# Designing an antibody Fv against a DUF1871 family protein

The target was a DUF1871 family protein from an Ignavibacteria bacterium: MSKYLFNKINEILARWNPLDVPHFIASDEYKSYVNDIVSQGKDFDKIRSELKRILVDQMGLTFSDDIPEHSLDLDNVAKEIFNVL

The starting Fv (chains numbered sequentially; heavy residues prefixed H:, light residues L:, target residues unprefixed) was: VH: EVQLLESGGGLVQPGGSLRLSCAASGFTFSSHAMSWVRQAPGKGLEWVSAINALGDKTYYADSVKGRFTISRDNSKNTLYLQMNSLRAEDTAVYYCAKYRNNKLYWGQGTLVTVSS VL: DIQMTQSPSSLSASVGDRVTITCRASQSVSTALNWYQQKPGKAPKLLIYAASSLQSGVPSRFSGSGSGTDFTLTISSLQPEDFATYYCQQDYSGGPITFGQGTKVEIK

Co-folded model of the target and the binder:
Amino acid sequence: MSKYLFNKINEILARWNPLDVPHFIASDEYKSYVNDIVSQGKDFDKIRSELKRILVDQMGLTFSDDIPEHSLDLDNVAKEIFNVL
Amino acid sequence: EVQLLESGGGLVQPGGSLRLSCAASGFTFSSHAMSWVRQAPGKGLEWVSAINALGDKTYYADSVKGRFTISRDNSKNTLYLQMNSLRAEDTAVYYCAKYRNNKLYWGQGTLVTVSS
Amino acid sequence: DIQMTQSPSSLSASVGDRVTITCRASQSVSTALNWYQQKPGKAPKLLIYAASSLQSGVPSRFSGSGSGTDFTLTISSLQPEDFATYYCQQDYSGGPITFGQGTKVEIK
């Protein structure tokens, strides 16, 4: 994976900032997830599922597809990542 | 269920060194940025240092930069603060804190006293 | 760095009083402003986040308001367990988080 692609995905994750960490930390907080996300390939559904797994299983955050705000937020991030890959 | 337990505080002379530890449980430690915040006796709260979840980026208040080193061992769920060249103004209760949802979750604190 | 100034530094109040504490930032922090309560010998406890959102488990007599530079914490009817020190805290900018100096609420 190129440094260019790594940086673009990391920038999307930092802007998304689901843990809502202070701005000065956000660009360094989510780097460990980039490889897992990129490994899903250019497949919207796989990217979205991996983002959901990361949110719930690794970060311990509450998520429900039945809450439109949660679902829309996840869709938007997955789309941004898909478009970069 | 989040538990943060600080240890390693004590009495030390000016110029001395001390290492604080914070044992974390009840959450996926390796997925969360961590911080140290201190409170001098009878005074307010002062942010000291932070470290990202991966542990490769560290941040310091100007008052401690060059003297303190924050680190973490994600395999042991432990946060550290190495404090060198201690001064009387470093006397404080030191809290381990976890970032979540634009807020801090706090441990119980450990007292560091720097006195001749 | 963004400086946070609280007013008053201390106050004396009776059970049942309405208490108002203000916090002023040296520059806009939008709504990135939290309020904490601290009792002697204890760690701070989060009361309000994002300027006005009540943390889970916190009594509804606590409320927060404001945006930009001027923020207020209100206790609508002071209870015996509310005698404590209160801190505001910002994390808006690319600099480190900062706290106000605290407001001690004492029994009259």

Every structure and outcome described here was computed, and none was measured.

1. The first candidate had aspartate in place of H:Asn52, proline in place of H:Asn102 and glutamate in place of L:Ile97. For this variant, predicted binding to the target deteriorated. Neither it nor the starting design could be placed reliably on the target, so no contact explained the decline. The starting design remained the incumbent.

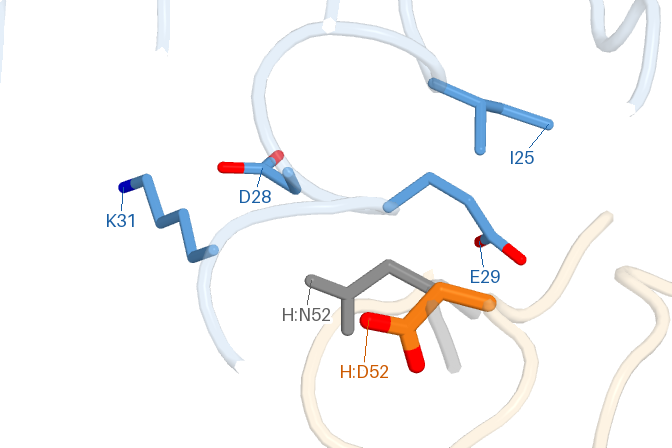
Aspartate in place of H:Asn52 near target Ile25, Asp28, Glu29 and Lys31, with the old side chain gray, the new one orange and the target residues blue. These views use one predicted model apiece and draw its polar contacts as dashes; the text counts only contacts that most of the models share.

2. With leucine in place of H:Tyr59, glutamate in place of L:Gly94 and threonine in place of L:Gly95, the modelled complex seemed more loosely bound. An aromatic ring had left CDR-H2 and two flexible glycines had left CDR-L3, but the binding geometry was still too uncertain to suggest which mattered. The substitutions were discarded.

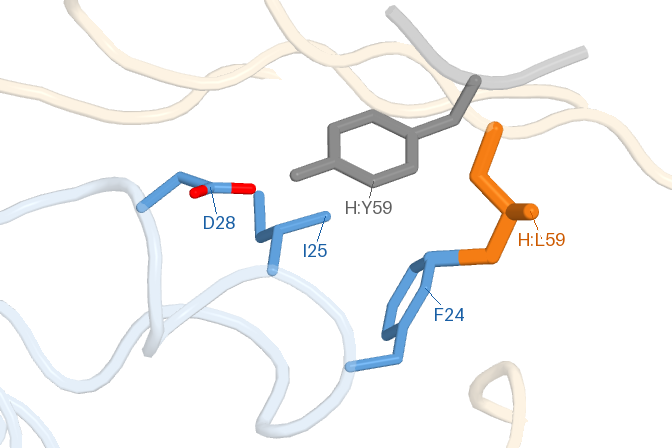
Leucine in place of H:Tyr59, with target Phe24, Ile25 and Asp28.

3. Due to proline in place of H:Tyr99, tyrosine in place of H:Asn101 and threonine in place of L:Tyr92, the predicted interaction was undermined. Proline restricts the backbone and might have reshaped CDR-H3, although there was again no dependable structure to support an explanation. The starting design stayed.

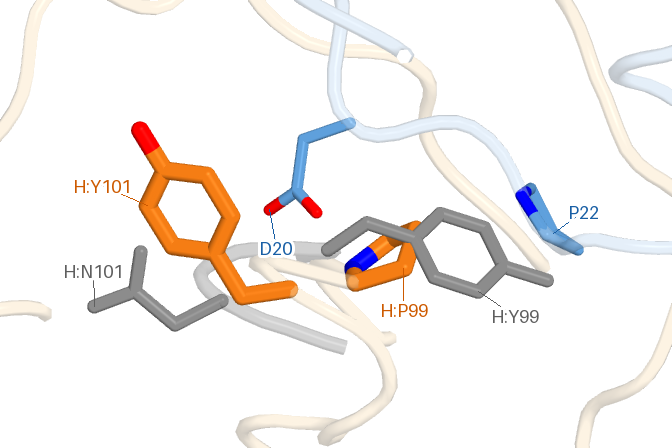
Tyrosine in place of H:Asn101 and proline in place of H:Tyr99 near target Asp20 and Pro22, with the earlier binder superimposed on the new pose.

4. Relative to the incumbent, a candidate with threonine in place of H:Ser31, glycine in place of H:Asn101 and glycine in place of L:Ser93 was predicted to bind better. A well-defined complex now emerged. The backbone of H:Gly101 in CDR-H3 formed hydrogen bonds with both the backbone and the side chain of target Asp20. H:Thr31 grazed Leu19, Met59 and Leu61, while L:Gly93 lay at the edge of His23 and Phe24. Having no side chain, glycine may have let CDR-H3 approach Asp20 closely, but the gain could not be assigned to any one substitution. All three were carried forward.

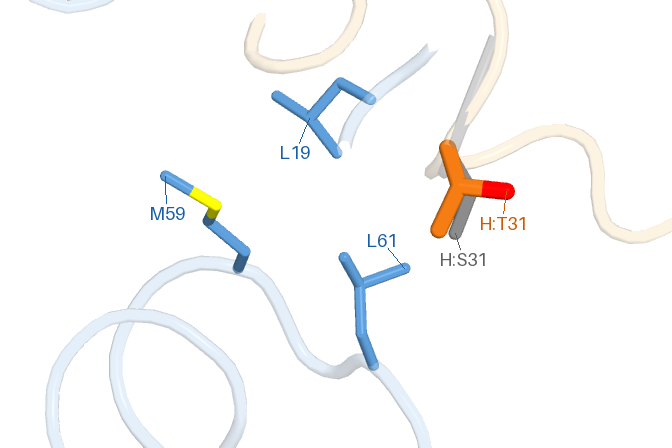
Threonine in place of H:Ser31 near target Leu19, Met59 and Leu61, with the earlier binder superimposed on the new pose.

5. As far as predicted binding went, threonine in place of H:Ala53 was highly beneficial. Alanine at this CDR-H2 position had scarcely reached target Glu29. Threonine packed against the glutamate and hydrogen-bonded to it through both backbone and side chain. A hydroxyl beside a backbone amide is well suited to holding a carboxylate, which probably accounted for the gain. Nearby, H:Lys57 came to rest against Asp28. This candidate became the incumbent.

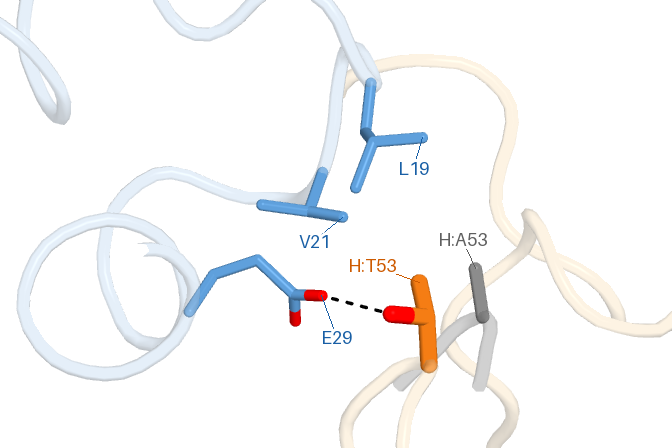
Threonine in place of H:Ala53, with target Leu19, Val21 and Glu29.

6. For the variant with alanine in place of H:Thr53, tyrosine in place of H:Gly101 and leucine in place of L:Ile97, predicted binding deteriorated sharply. The incumbent had held Glu29 through H:Thr53 and Asp20 through H:Gly101, with L:Ile97 brushing Phe24; the variant had no reliable placement at all. Losing threonine presumably contributed, yet candidate 4 had formed a defined complex with alanine there. The other substitutions therefore probably added to the damage, perhaps because tyrosine crowded the approach to Asp20. None was kept.

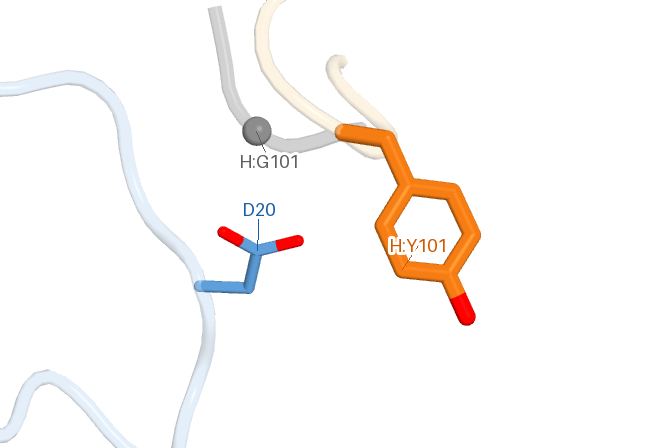
Tyrosine in place of H:Gly101 near target Asp20, with the variant superimposed on the earlier design's pose.

7. Due to glutamate in place of H:Ala33, the computed interaction was severely undermined. The methyl group of this CDR-H1 alanine had sat against target Val21, whereas glutamate left the Fv without a convincing binding orientation. A longer, charged side chain was probably hard to accommodate in a close hydrophobic contact, where it would have to shed water without compensation. Alanine was retained.

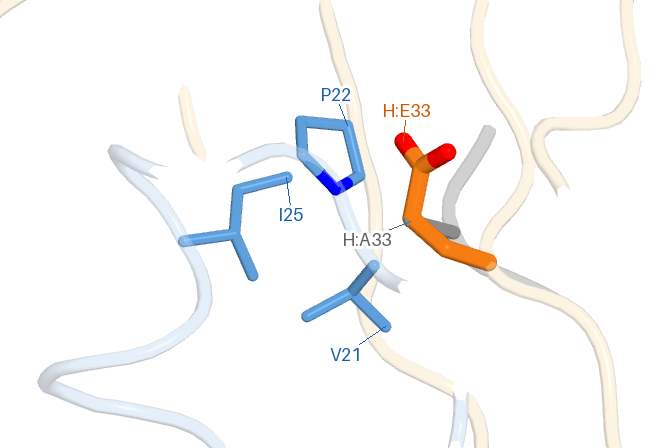
Glutamate in place of H:Ala33, with target Val21, Pro22 and Ile25.

8. With alanine in place of L:Tyr92 and asparagine in place of L:Gly94, the modelled complex seemed about as tightly bound as before. Alanine skimmed His23 just as tyrosine had, suggesting that the ring contributed little. Asparagine made a faint contact with Phe24, where glycine had made no lasting one. The incumbent stood.

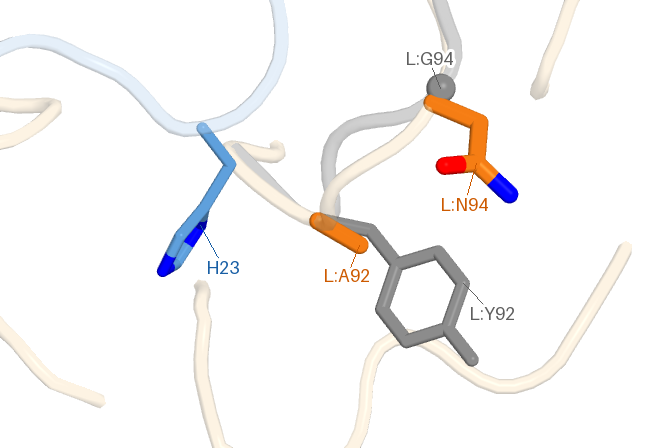
Alanine in place of L:Tyr92 and asparagine in place of L:Gly94, with target His23.

9. Relative to the incumbent, the candidate with serine in place of H:Lys57 was expected to bind better. Both residues packed against target Asp28 from CDR-H2, so the contacts did not explain the difference. Lysine had shown no salt bridge despite the neighbouring negative charge, and a short side chain may have supplied similar packing with less loss of freedom. Serine was carried forward.

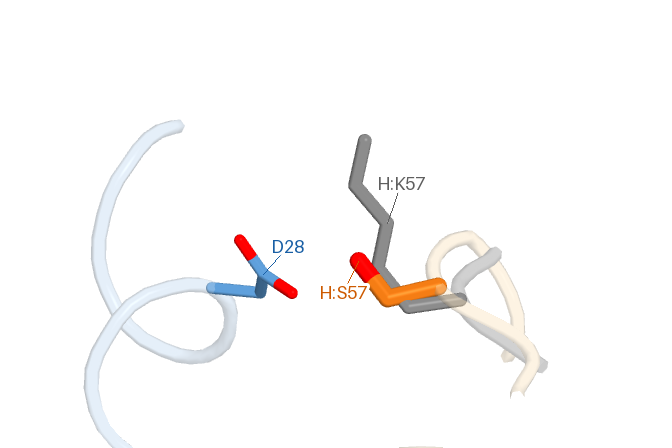
Serine in place of H:Lys57, with target Asp28.

10. The next candidate combined proline in place of H:Leu54, histidine in place of L:Gly93 and lysine in place of L:Gly95. For predicted binding, the combination was detrimental. Leucine had lightly touched Glu29, Ser32 and Tyr33, and proline kept only the touch on Glu29. Histidine pressed more fully against His23 than glycine had, while lysine, like its predecessor, merely grazed Phe24. Proline might have strained the loop beside H:Thr53, though the light-chain changes could also have been responsible. All three were dropped.

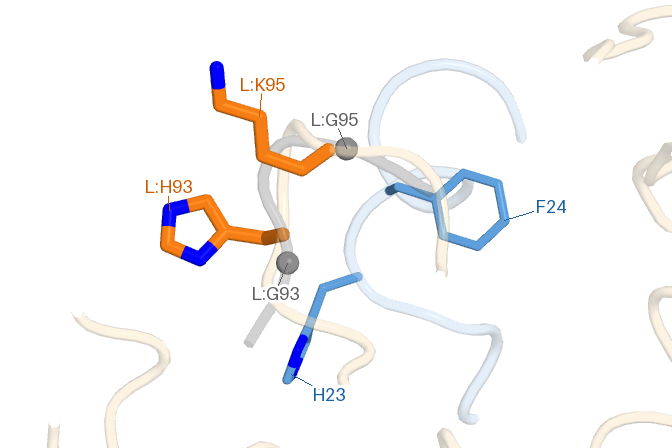
Histidine in place of L:Gly93 and lysine in place of L:Gly95, with target His23 and Phe24.

11. For the variant with asparagine in place of H:Asp56, phenylalanine in place of H:Tyr99 and aspartate in place of L:Gly94, predicted binding improved. Phenylalanine preserved tyrosine's packing against Pro22 and Phe24, so that contact appeared not to need the hydroxyl. L:Asp94 just reached His23 and Phe24, which glycine had not steadily done. Neither residue at heavy position 56 made a lasting contact, although removing a negative charge from a loop facing Asp28 and Glu29 may have eased repulsion. Elsewhere, H:Asn52 settled against Glu29 and H:Ser57 drew back from Asp28. The three substitutions entered the incumbent together, their separate contributions unresolved.

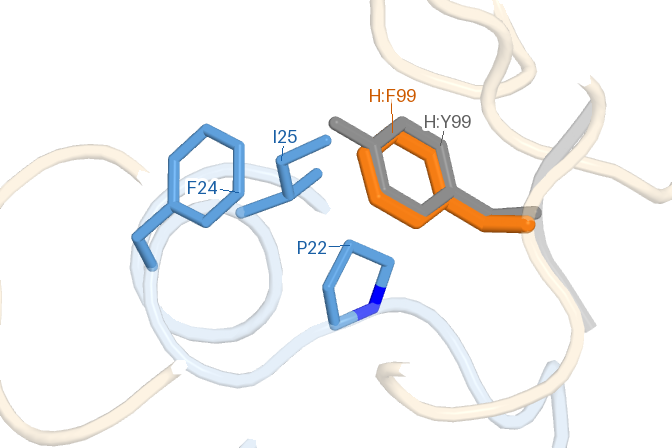
Phenylalanine in place of H:Tyr99, with target Pro22, Phe24 and Ile25.

12. With alanine in place of H:Ser57, the computed complex seemed about equally tightly bound. Alanine packed against Asp28, which serine by now only brushed, and H:Tyr59 gained packing there too. The added contacts brought no clear advantage. Together with candidate 9, this suggested that small size mattered more here than a hydroxyl. Serine stayed.

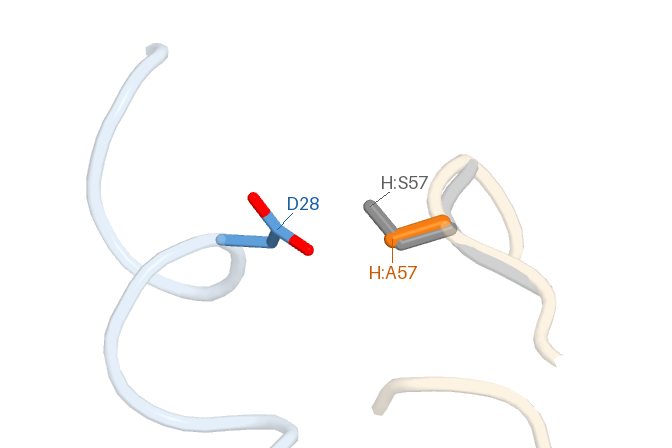
Alanine in place of H:Ser57, with target Asp28.

13. Isoleucine in place of L:Val29 left the predicted interaction essentially undisturbed. Neither side chain at this CDR-L1 position engaged the target consistently, so a conservative exchange probably had little to alter. A hydrogen bond appeared elsewhere, between H:Asn102 and His23, without evident benefit. Valine was retained.

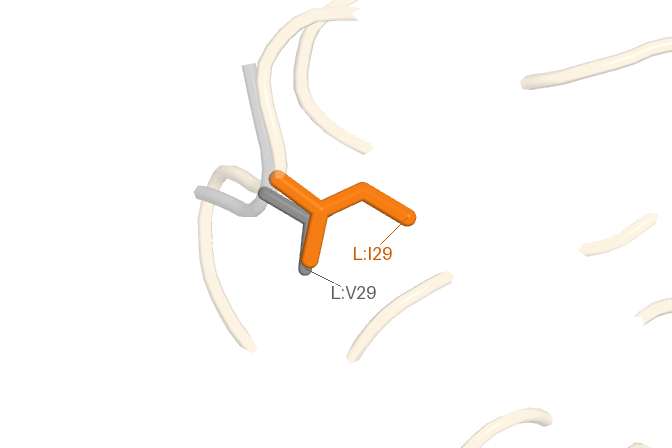
Isoleucine in place of L:Val29, with no target residue near enough to be shown.

14. Relative to the incumbent, the candidate with serine in place of L:Gly95 was predicted to bind about the same. Both residues made only glancing contact with Phe24. This part of CDR-L3 apparently tolerated a small polar side chain without profiting from it, and glycine remained.

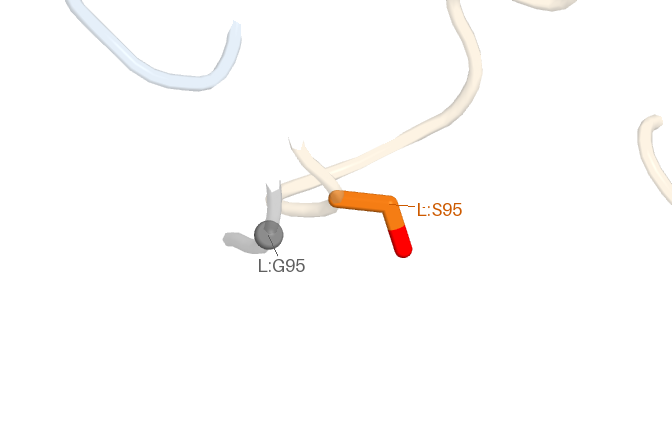
Serine in place of L:Gly95, with no target residue close enough to appear.

15. As far as modelled binding went, glutamine in place of H:Thr31 together with glycine in place of L:Asp91 was beneficial. Glutamine kept threonine's packing against Leu19 and added hydrogen bonds to the backbone of Met59 and Gly60, plausibly because its amide reached farther. Glycine gave up the aspartate's hydrogen bond to the His23 backbone and made no stable contact itself, but L:Asp94 gained a hydrogen bond to His23. Meanwhile, packing against Phe24 passed from L:Ile97 to the framework residue H:Trp47. Either substitution, or both, could have produced the gain, and both were carried forward.

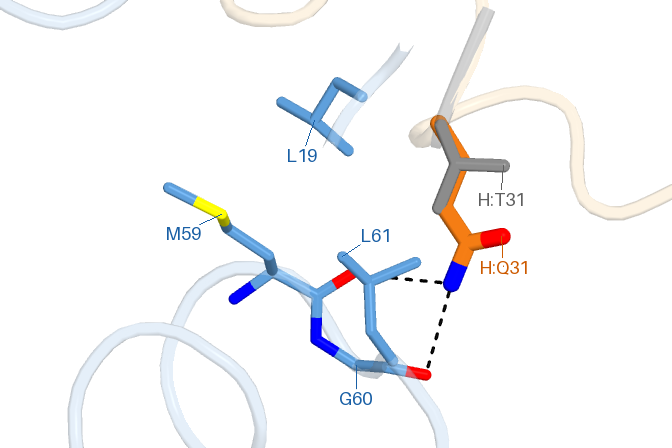
Glutamine in place of H:Thr31, with target Leu19, Met59, Gly60 and Leu61.

16. For the variant with glycine in place of H:Asn52, asparagine in place of H:Thr53 and glycine in place of H:Asn102, predicted binding deteriorated greatly. In the incumbent, H:Asn52 and H:Thr53 had both rested against Glu29, with threonine supplying hydrogen bonds, while H:Asn102 had only skimmed Pro22. The variant yielded no trustworthy arrangement. Disruption around Glu29 was the likeliest cause, consistent with candidate 5, although no substitution was isolated. The incumbent was kept.

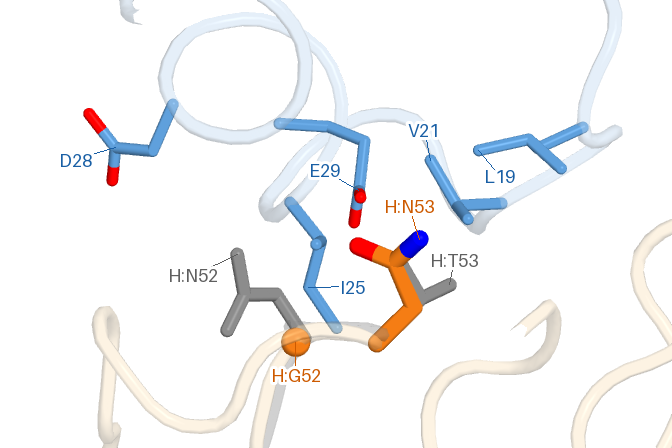
Asparagine in place of H:Thr53 and glycine in place of H:Asn52 near target Leu19, Val21, Ile25, Asp28 and Glu29, with the variant superimposed on the earlier design's pose.

17. With leucine in place of H:Gln31 and tyrosine in place of H:Ala50, the modelled complex seemed far more loosely bound. Leucine lay against Leu19 and Leu61, but its hydrocarbon side chain could not reproduce glutamine's hydrogen bonds to Met59 and Gly60. Tyrosine packed against Phe24 as alanine had, while H:Trp47 lost its packing there, perhaps crowded out by the new ring. Either loss might have explained the result, and both substitutions were rejected.

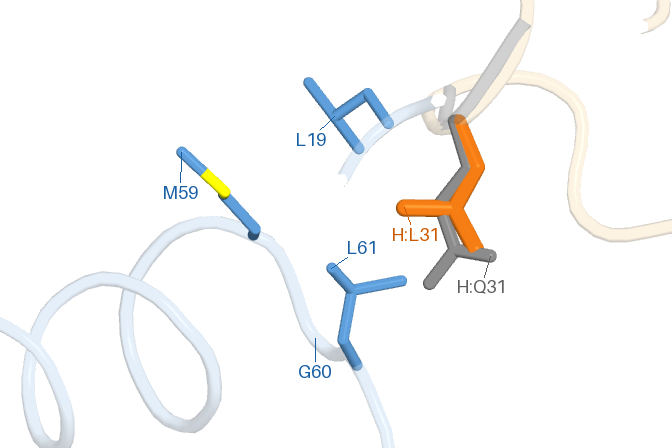
Leucine in place of H:Gln31, with target Leu19, Met59, Gly60 and Leu61.

The best design overall was candidate 15, which accumulated the substitutions of candidates 4, 5, 9, 11 and 15. Its interface was modelled with confidence, and it was predicted to bind far better than the starting Fv.

Its sequence was: VH: EVQLLESGGGLVQPGGSLRLSCAASGFTFSQHAMSWVRQAPGKGLEWVSAINTLGNSTYYADSVKGRFTISRDNSKNTLYLQMNSLRAEDTAVYYCAKFRGNKLYWGQGTLVTVSS VL: DIQMTQSPSSLSASVGDRVTITCRASQSVSTALNWYQQKPGKAPKLLIYAASSLQSGVPSRFSGSGSGTDFTLTISSLQPEDFATYYCQQGYGDGPITFGQGTKVEIK

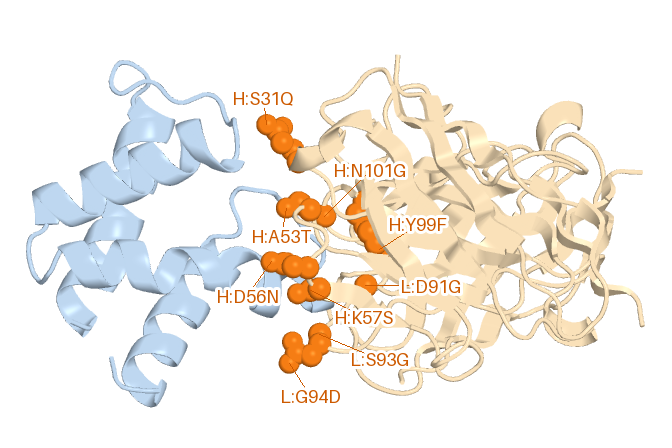
The whole final complex, with the target pale blue, the binder pale orange and the side chains that differ from the start shown as orange spheres.

The predictions favored a binder that surrounded the target's hydrophobic Val21, Pro22, Phe24 and Ile25 and hydrogen-bonded to the residues flanking them. The best-supported polar choice was H:Thr53, whose hydroxyl and backbone held Glu29 alongside the packing of H:Asn52. Other favored residues arrived in groups: H:Gly101 offered its backbone to Asp20, the long amide of H:Gln31 reached past Leu19 to the backbone of Met59 and Gly60, and L:Gly93 and L:Asp94 hydrogen-bonded to His23.

The hydrophobic contacts paired aromatic rings with small neighbours. H:Phe99 covered Pro22 and Phe24, H:Trp47 met Phe24, and H:Tyr59 lay against Phe24 and Ile25 while hydrogen-bonding to Asp28. H:Ala33 and H:Ala50 fitted against Val21 and Phe24 respectively, and serine or alanine suited heavy position 57 beside Asp28.

The predictions argued against glutamate at heavy position 33 and lysine at heavy position 57. They also disfavored combinations that removed H:Thr53, put tyrosine at heavy position 50 or 101, or introduced proline into CDR-H2 or CDR-H3. Modest changes at the light-chain periphery brought no predicted gain.